# Substitutions in a minibinder against a GLPGLI family protein

The target is a GLPGLI family protein from Bacteroidota.

Target sequence: MNKTLISLTIVAFATINQVKAQTDHIEHKVTLQQKSTKELKDIERAKAWLAHSVEDDLNKANGLAENTNEEAEGGRKQIYADKYIAYKNDAFEVGMEGKMTLKAFQKKWSKDFDCQYAGIGFGCLVPISDYGLIKVSRCIFTKKVGLTYVFETTITDTDAKIGYKRDIKVVPSGKAYLIEDVLEYN

Starting binder: LKEEILNLVKNMKKITRREKKKALEELKKKAPKIDKKLFEIIRKIEFYYYMGGNLDQLREEVKKRL

Backbone model:
């Protein structure tokens, strides 16, 4: 009787430990898999948001898309982060009378942005204001830095048949996203 | 032309995006013929139109520079 009870106790204890270790491994694997899947879904959501937001904003701004939901207050959705707007405003003002010099601009912003791609003067997503119908013809996730997604993007003026290459940095903001940086090549 | 610029920034939240674009294009056609300072002011309003930002700050800057 005592040997049988001891054997049952040992088997039950070993079985409980084996099940616990197997359960812990499964939970760890599922947690890592859920994390990766959630991040990949968020990247795809950010990509879709970026492509749509760029097309919607530019085509509405140039009057080429119907504005069926425009409100009396202009209905403009803000797609840019405030810090980026401040940076871009300073870039736009370089060389204006009584405004920032190029050296002062670079000194102020080079810690946060790559100022060689600031697009000094006018421009941002596209370099001109009289563009045609816009399509985002390429939008490829290249990397994540902290919370920021980086997309290699081509913004195509389909009327002029010109593509503008931009690297665009996107951050989560509430349930949506904002453009945090635009690297203007040309 | 100054009155048109002031009216645009005054009414910025009261008019549609299409009306803003039309007003900006009319001002851009007029400004290059008149004054570099007015041209720079109109470009600041155009920046706000495309990029957004602080409307109160834009209004103050426009009034100050006109």
């Amino acid at each position: 009787m005592n040997k049988t009870l001891i054997s049952l106790t040992i088997v039950a204890f070993a079985t409980i430990n084996q099940v616990k270790a197997q359960t812990d491994h499964i939970e760890h694997k599922v947690t890592l898999q859920q994390k990766s899947t959630k991040e990949l879904k968020d990247i795809e959501r950010a990509k879709a948001w970026l492509a749509h937001s760029v097309e919607d904003d530019l085509n509405k701004a140039n009057g080429l898309a119907e504005n069926t939901n425009e409100e009396a207050e202009g209905g403009r959705k803000q797609i840019y982060a405030d810090k980026y707007i401040a940076y871009k405003n300073d870039a736009f003002e370089v060389g204006m009378e009584g405004k920032m010099t190029l050296k002062a601009f670079q000194k102020k912003w080079s810690k946060d942005f790559d100022c060689q791609y600031a697009g000094i003067g006018f421009g941002c997503l596209v370099p001109i204001s009289d563009y045609g119908l816009i399509k985002v013809s390429r939008c490829i996730f290249t990397k994540k830095v902290g919370l920021t997604y980086v997309f290699e993007t081509t913004i195509t003026d389909t009327d002029a048949k010109i593509g503008y290459k931009r690297d665009i940095k996107v951050v989560p903001s509430g349930k949506a996203y904002l453009i945090e940086d635009v690297l203007e090549y040309n | 032309l100054k009155e048109e610029i002031l009216n645009l920034v005054k009414n910025m939240k009261k008019i549609t995006r299409r009306e803003k674009k039309k007003a900006l294009e009319e001002l851009k056609k007029k400004a290059p013929k008149i004054d570099k300072k007015l041209f720079e002011i109109i470009r600041k309003i155009e920046f706000y139109y495309y990029m957004g930002g602080n409307l109160d700050q834009l209004r103050e800057e426009v009034k100050k520079r006109l």

All complexes are computer models, and all binding outcomes are predicted rather than measured.

## Lys13Asp + Arg43Leu + Lys44Phe

Binder Lys13 only grazes the target, Arg43 rests against target Phe92, and Lys44 hydrogen-bonds to target Asn89 and pairs with Glu93. Predicted binding is reduced, and the starting design remains the current lead. No reliable complex emerges; losing Lys44's polar interactions may contribute.

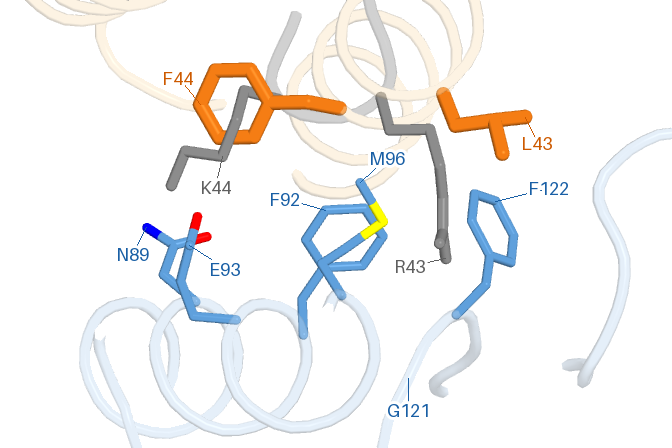
Lys44Phe and Arg43Leu near target Asn89, Phe92 and Glu93, with old side chains gray, new ones orange and target residues blue. In every panel, a dashed line is a polar contact in that particular model; the text goes by what most predictions agree on, which may be fewer bonds.

## Thr16Ser + Phe47His

Binder Thr16 touches target Glu70, and Phe47 lies against Lys88, Asn89 and Phe92. Predicted binding is essentially unchanged, so neither substitution is kept. Ser16 meets target Ala72, while His47 retains all three neighbors and hydrogen-bonds to Asn89. Binder Lys44 loses its own bond to Asn89, perhaps offsetting that gain.

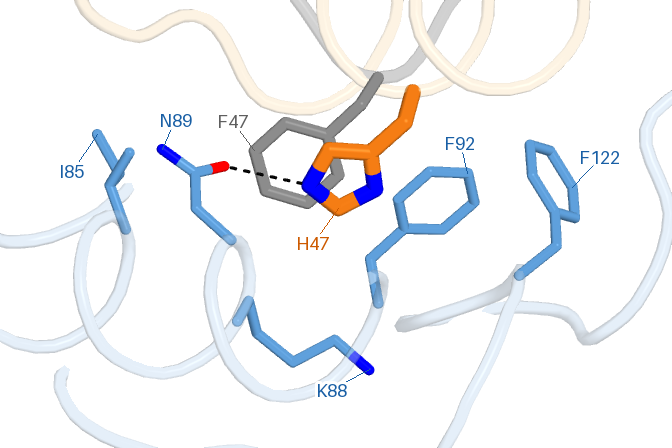
Phe47His beside target Lys88, Asn89 and Phe92.

## Ile15Leu + Arg65Glu

Binder Ile15 skims target Ala72 and Gly74, and Arg65 sits near the like-charged target Lys99. The variant ranks lower and is dropped. It has no dependable placement, leaving no contacts to explain why removing an apparent repulsion does not help.

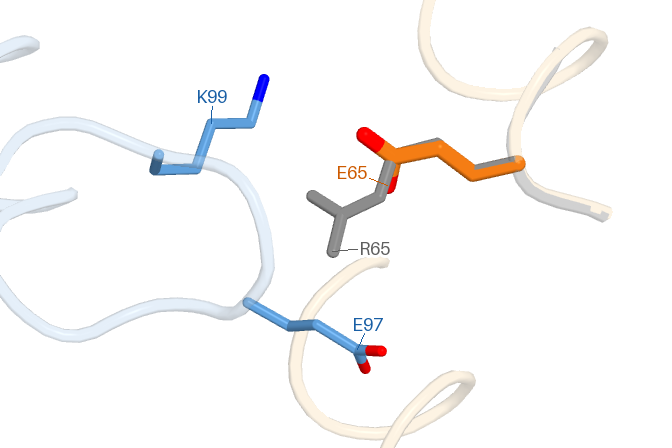
Arg65Glu near target Glu97 and Lys99, overlaid on the current lead's pose.

## Arg17Asp + Glu40Tyr

Binder Arg17 forms a salt bridge with target Asp57 but lies near the positive Arg76. Binder Glu40 touches target Met96, close to the negative Glu97. The pair is predicted to strengthen binding greatly and becomes the current lead.

Asp17 now pairs with target Arg76, while Tyr40 hydrogen-bonds to Glu93 and lies against Met96 and Lys99. Relief of both repulsions probably helps, though the individual contributions cannot be separated.

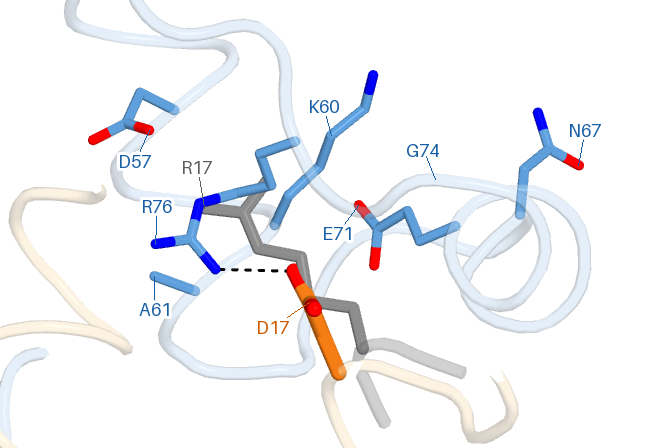
Arg17Asp among target Asp57, Lys60, Ala61 and Arg76.

## Arg43Leu + Met51Ile

Binder Arg43 contacts target Phe92 and Met96; Met51 nestles among Tyr80, Tyr84, Lys88 and Cys124. Predicted binding is sharply reduced, and the variant is discarded. The binder repositions, with Ile51 meeting target Tyr80, Ile85 and Lys88, and Leu43 keeping only Phe92. Leucine may lack the reach this site needs.

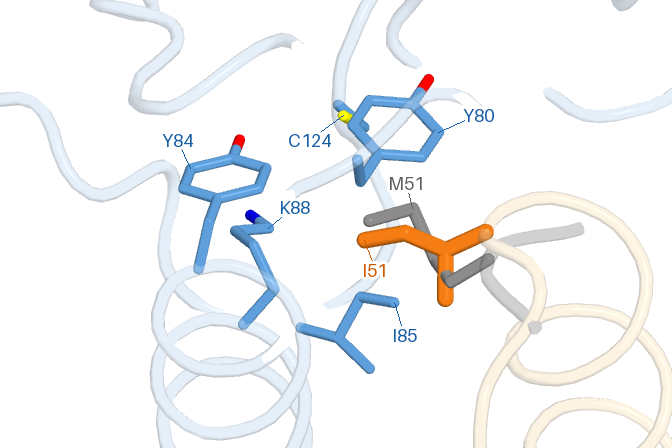
Met51Ile among target Tyr80, Tyr84, Ile85, Lys88 and Cys124.

## Tyr40Arg + Tyr50Phe

Binder Tyr40 engages target Glu93, Met96 and Lys99, while Tyr50 sits against Ala61, Phe122 and Ser129. The variant ranks much lower and is rejected. No credible complex forms. Arginine could repel target Lys99, and phenylalanine lacks a hydroxyl for nearby polar groups.

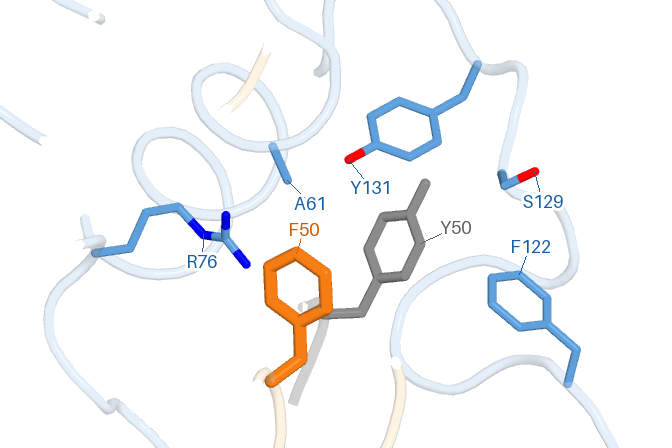
Tyr50Phe near target Ala61, Phe122 and Ser129, overlaid on the current lead's pose.

## Arg18Tyr + Arg43Pro

Binder Arg18 hydrogen-bonds to the target backbone at Gly63 and Ala65, and Arg43 spans Phe92 and Met96. These substitutions are predicted to impair binding severely and are not retained. The binder's position is uncertain. Proline probably disturbs the third helix, and tyrosine may not reproduce arginine's backbone bonds.

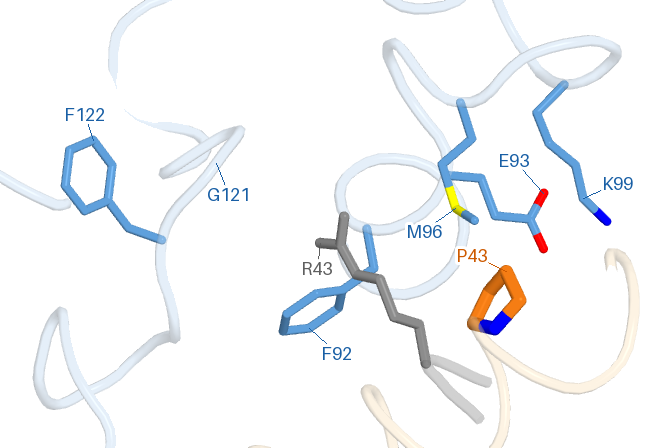
Arg43Pro near target Phe92, Met96 and Phe122.

## Arg18Tyr + Phe47Tyr + Met51Glu

Binder Arg18 bonds to the target's Gly63 and Ala65, Phe47 contacts Ile85, Lys88, Asn89 and Phe92, and Met51 occupies the site by Tyr80 and Cys124. Predicted binding falls steeply, so the current lead stands. No trustworthy arrangement appears; placing a charge in the largely nonpolar site around binder position 51 is one plausible cost.

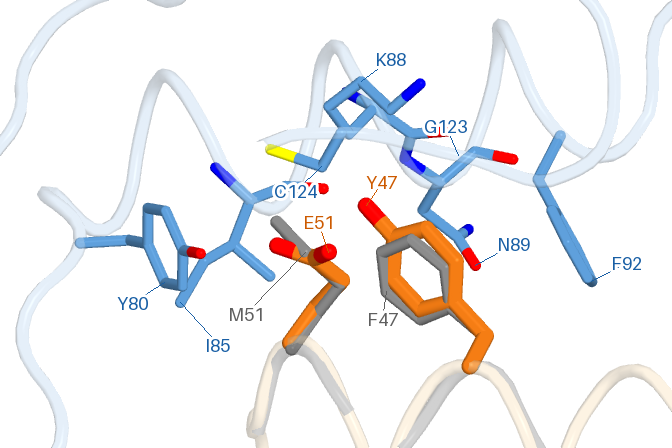
Phe47Tyr and Met51Glu near target Tyr80, Lys88, Phe92 and Cys124, overlaid on the current lead's pose.

## Lys13Asp + Phe47His + Met51Ile

Binder Lys13 brushes target residues 72–74, Phe47 faces Asn89 and Phe92, and Met51 contacts Tyr80, Tyr84, Lys88 and Cys124. Predicted binding is improved, and all three substitutions enter the current lead.

Asp13 has no persistent contact, His47 hydrogen-bonds to target Asn89, and Ile51 fits against Tyr80, Ile85 and Cys124. Binder Lys21 also gains a bond to target Asn62. Each substitution appeared earlier without benefit, so context seems to matter, and the earlier loss with Ile51 may owe more to Arg43Leu.

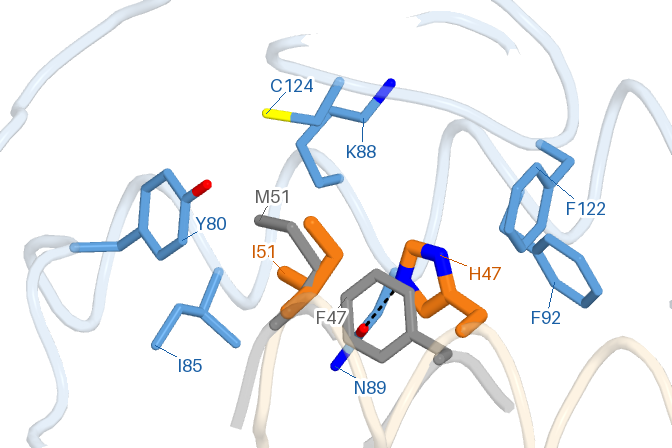
Met51Ile and Phe47His beside target Tyr80, Ile85, Asn89 and Cys124.

## Lys44Trp + Ile51Met

Binder Lys44 touches target Phe92 and pairs with Glu93; Ile51 contacts Tyr80, Ile85 and Cys124. The combination is predicted to weaken binding substantially and is set aside. Trp44 hydrogen-bonds to target Glu93 and Met51 gains neighbors, but the binder moves and its Asp17 no longer pairs with target Arg76. The added contacts apparently cannot offset two lost salt bridges.

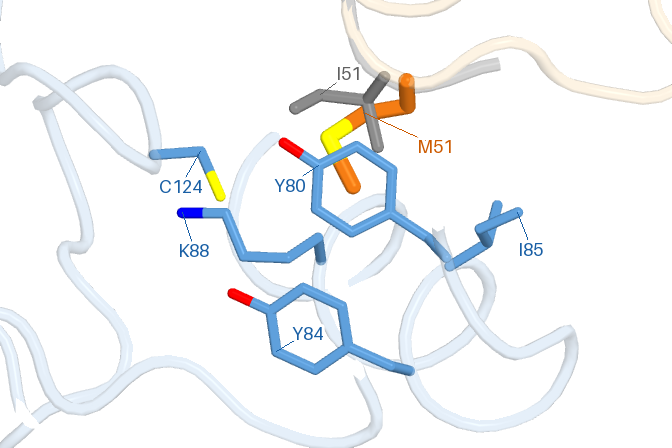
Ile51Met among target Tyr80, Tyr84, Ile85, Lys88 and Cys124.

## Arg43Ile + Gly52Glu

Binder Arg43 contacts target Phe92, Met96 and Phe122, while the loop residue Gly52 lightly touches Ile85 and Asn89. This variant ranks far lower and is dropped. Its placement is unresolved. Isoleucine may be too short to span the patch, or the loop may need glycine's flexibility.

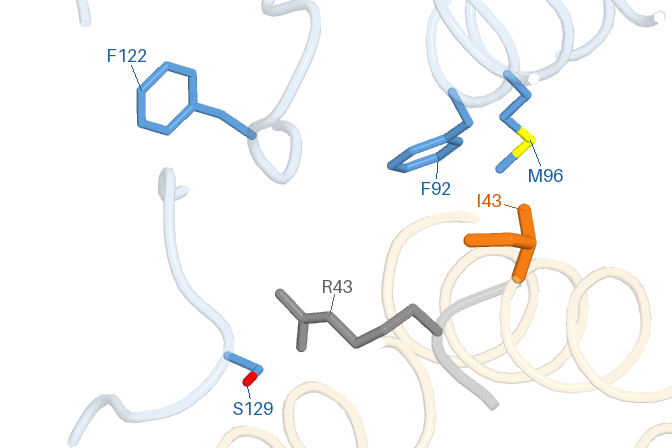
Arg43Ile near target Phe92, Met96 and Phe122.

## Asp17Thr + His47Trp + Gly52Tyr

Binder Asp17 pairs with target Arg76, His47 hydrogen-bonds to Asn89, and Gly52 makes only glancing contact. Predicted binding is greatly reduced, leaving the current lead in place.

Thr17 touches target Ala61 and Gly63 but cannot form the salt bridge. Trp47 reaches Phe122 and Gly123, and Tyr52 meets Arg76 and Gln78. The larger rings may displace the binder, whose Tyr50 loses its bond to target Asn62.

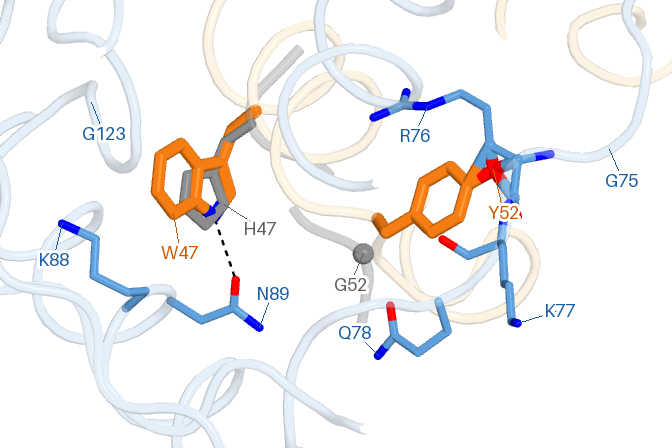
His47Trp and Gly52Tyr near target Arg76, Gln78, Lys88 and Asn89.

## Lys21Pro + Gly52Asp

Binder Lys21 hydrogen-bonds to target Asn62 and the Ser129 backbone; Gly52 borders Ile85 and Asn89. The pair is predicted to impair binding heavily and is discarded. No well-defined complex results. Proline cannot make lysine's bonds and probably distorts the second helix, while glycine's loss may add strain.

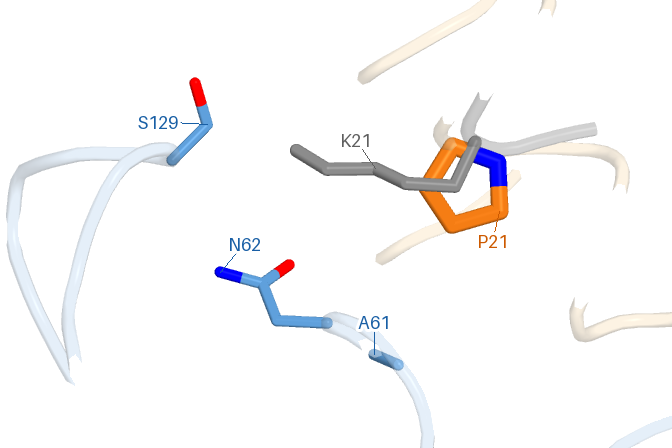
Lys21Pro near target Asn62 and Ser129, overlaid on the current lead's pose.

## Lys44Ala + Tyr49Trp + Arg65Gln

Binder Lys44 pairs with target Glu93, Tyr49 hydrogen-bonds to the Ala61 backbone and to Arg76, and Arg65 neighbors Lys99. The variant ranks much lower and is not kept. It finds no reliable position. Alanine removes a salt bridge, and tryptophan may be too bulky beside target Ala61.

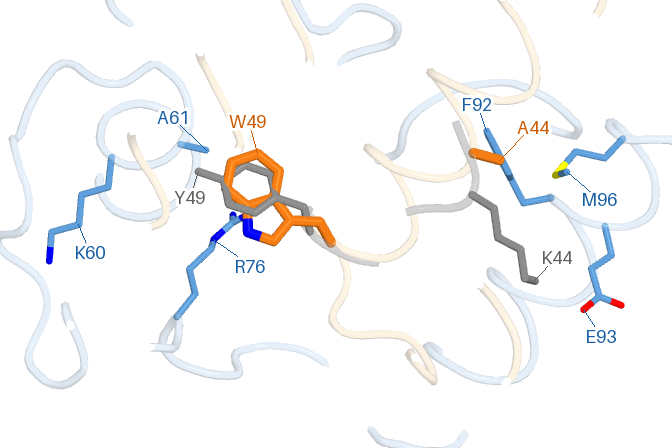
Tyr49Trp and Lys44Ala near target Ala61, Arg76, Phe92 and Glu93.

## Glu46Asp + Gly53Ser + Arg65Glu

Binder Glu46 touches target Phe122 and hydrogen-bonds to Ser129, Gly53 grazes Ile85 and Asn89, and Arg65 lies near Lys99. Predicted binding is markedly reduced, and the current lead holds.

Glu65 gains a salt bridge to target Lys99, and Ser53 remains peripheral. However, the shorter Asp46 misses target Ser129, and binder Asp17 loses its pairing with Arg76. These losses probably outweigh the new bridge.

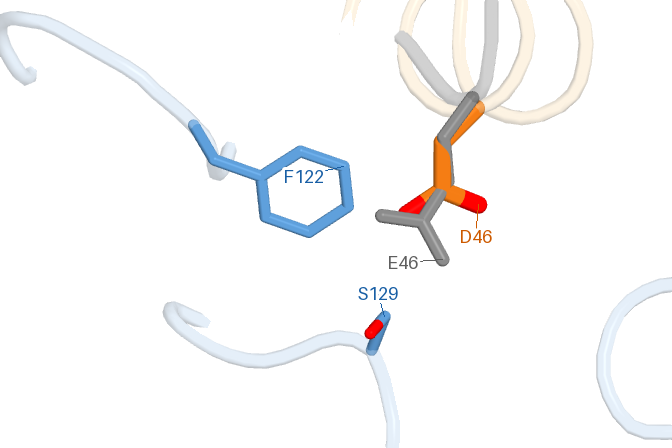
Glu46Asp beside target Phe122 and Ser129.

## Lys10Glu + Tyr49His

Binder Lys10 has no lasting target contact. Tyr49 lies against target Ala61, hydrogen-bonds to its backbone, and bonds to Arg76 through its own backbone. The pair is predicted to improve binding and becomes the current lead.

His49 preserves those interactions, Glu10 stays off the interface, and binder Asp17 adds contacts with target Lys60, Ala61 and Asn67. The smaller ring may let Asp17 settle closer, although a charge effect from Glu10 cannot be excluded.

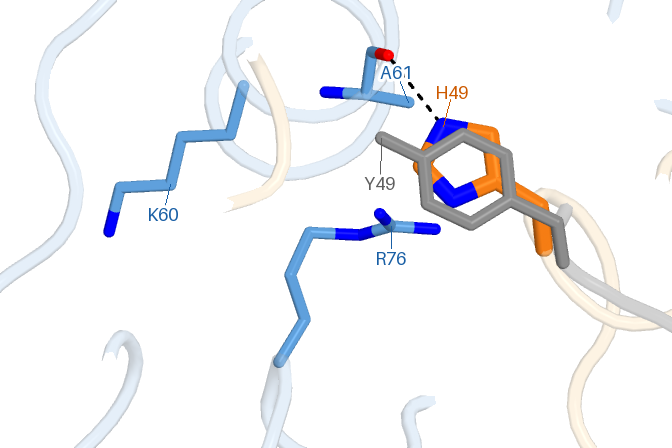
Tyr49His beside target Lys60, Ala61 and Arg76.

## Ile15Val + Thr16Ser + His49Met

Binder Ile15 and Thr16 skim target Ala72, with Thr16 also near Asn67, while His49 hydrogen-bonds to the Ala61 backbone. The variant ranks lower and is dropped. Val15 and Ser16 remain marginal. Met49 keeps only its backbone bond to target Arg76, and binder Asp17 loses some contacts, suggesting that position 49 benefits from a hydrogen-bond donor.

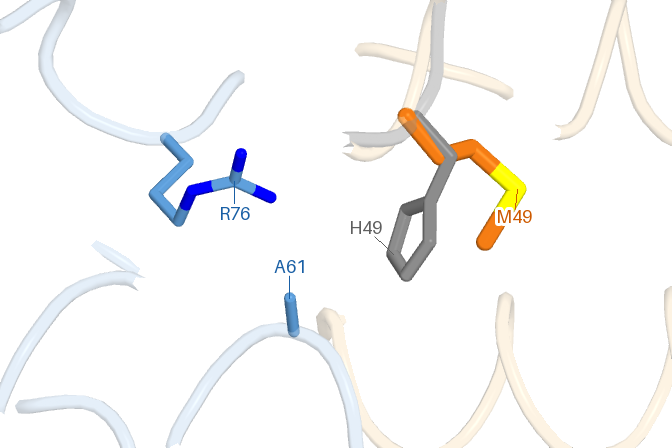
His49Met beside target Ala61 and Arg76.

## Best design and target preferences

The best design carries Lys10Glu + Lys13Asp + Arg17Asp + Glu40Tyr + Phe47His + Tyr49His + Met51Ile. It ranks far above the start, with a confidently modeled interface.

Final binder: LKEEILNLVENMDKITDREKKKALEELKKKAPKIDKKLFYIIRKIEHYHYIGGNLDQLREEVKKRL

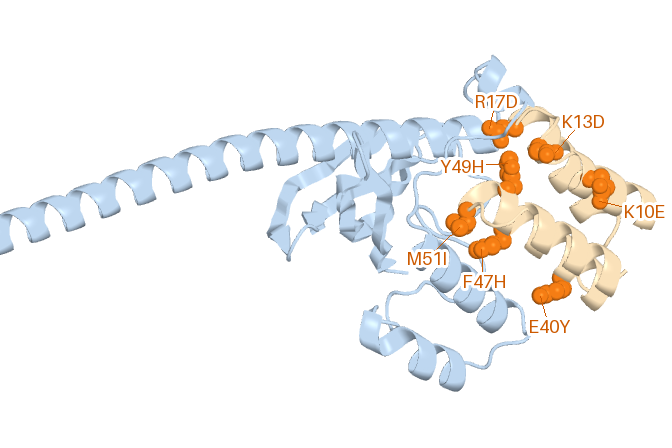
The final complex, with the target pale blue, the binder pale orange and substituted side chains as orange spheres.

On the binder's second helix, the predictions favor an acid at position 17 opposite target Arg76, with long hydrogen-bond donors at 18 and 21 reaching target Gly63 and Asn62.

On the third helix, they favor tyrosine at 40 for target Glu93 and Met96, arginine at 43 across Phe92, Met96 and Phe122, and lysine at 44 for Glu93. Glutamate is preferred at 46 beside target Phe122, and compact, polar histidines at 47 and 49 for Asn89 and Ala61. Binder Tyr50 links target Asn62, Phe122 and Ser129, and nonpolar Ile51 suits Tyr80, Ile85 and Cys124.

The predictions disfavor helical prolines, tryptophan at 44, 47 or 49, charge at 51, and replacing binder Arg43 or Gly52. Variants that remove Arg65's apparent repulsion also rank lower. Because substitutions were always combined, these preferences for single positions remain inferences.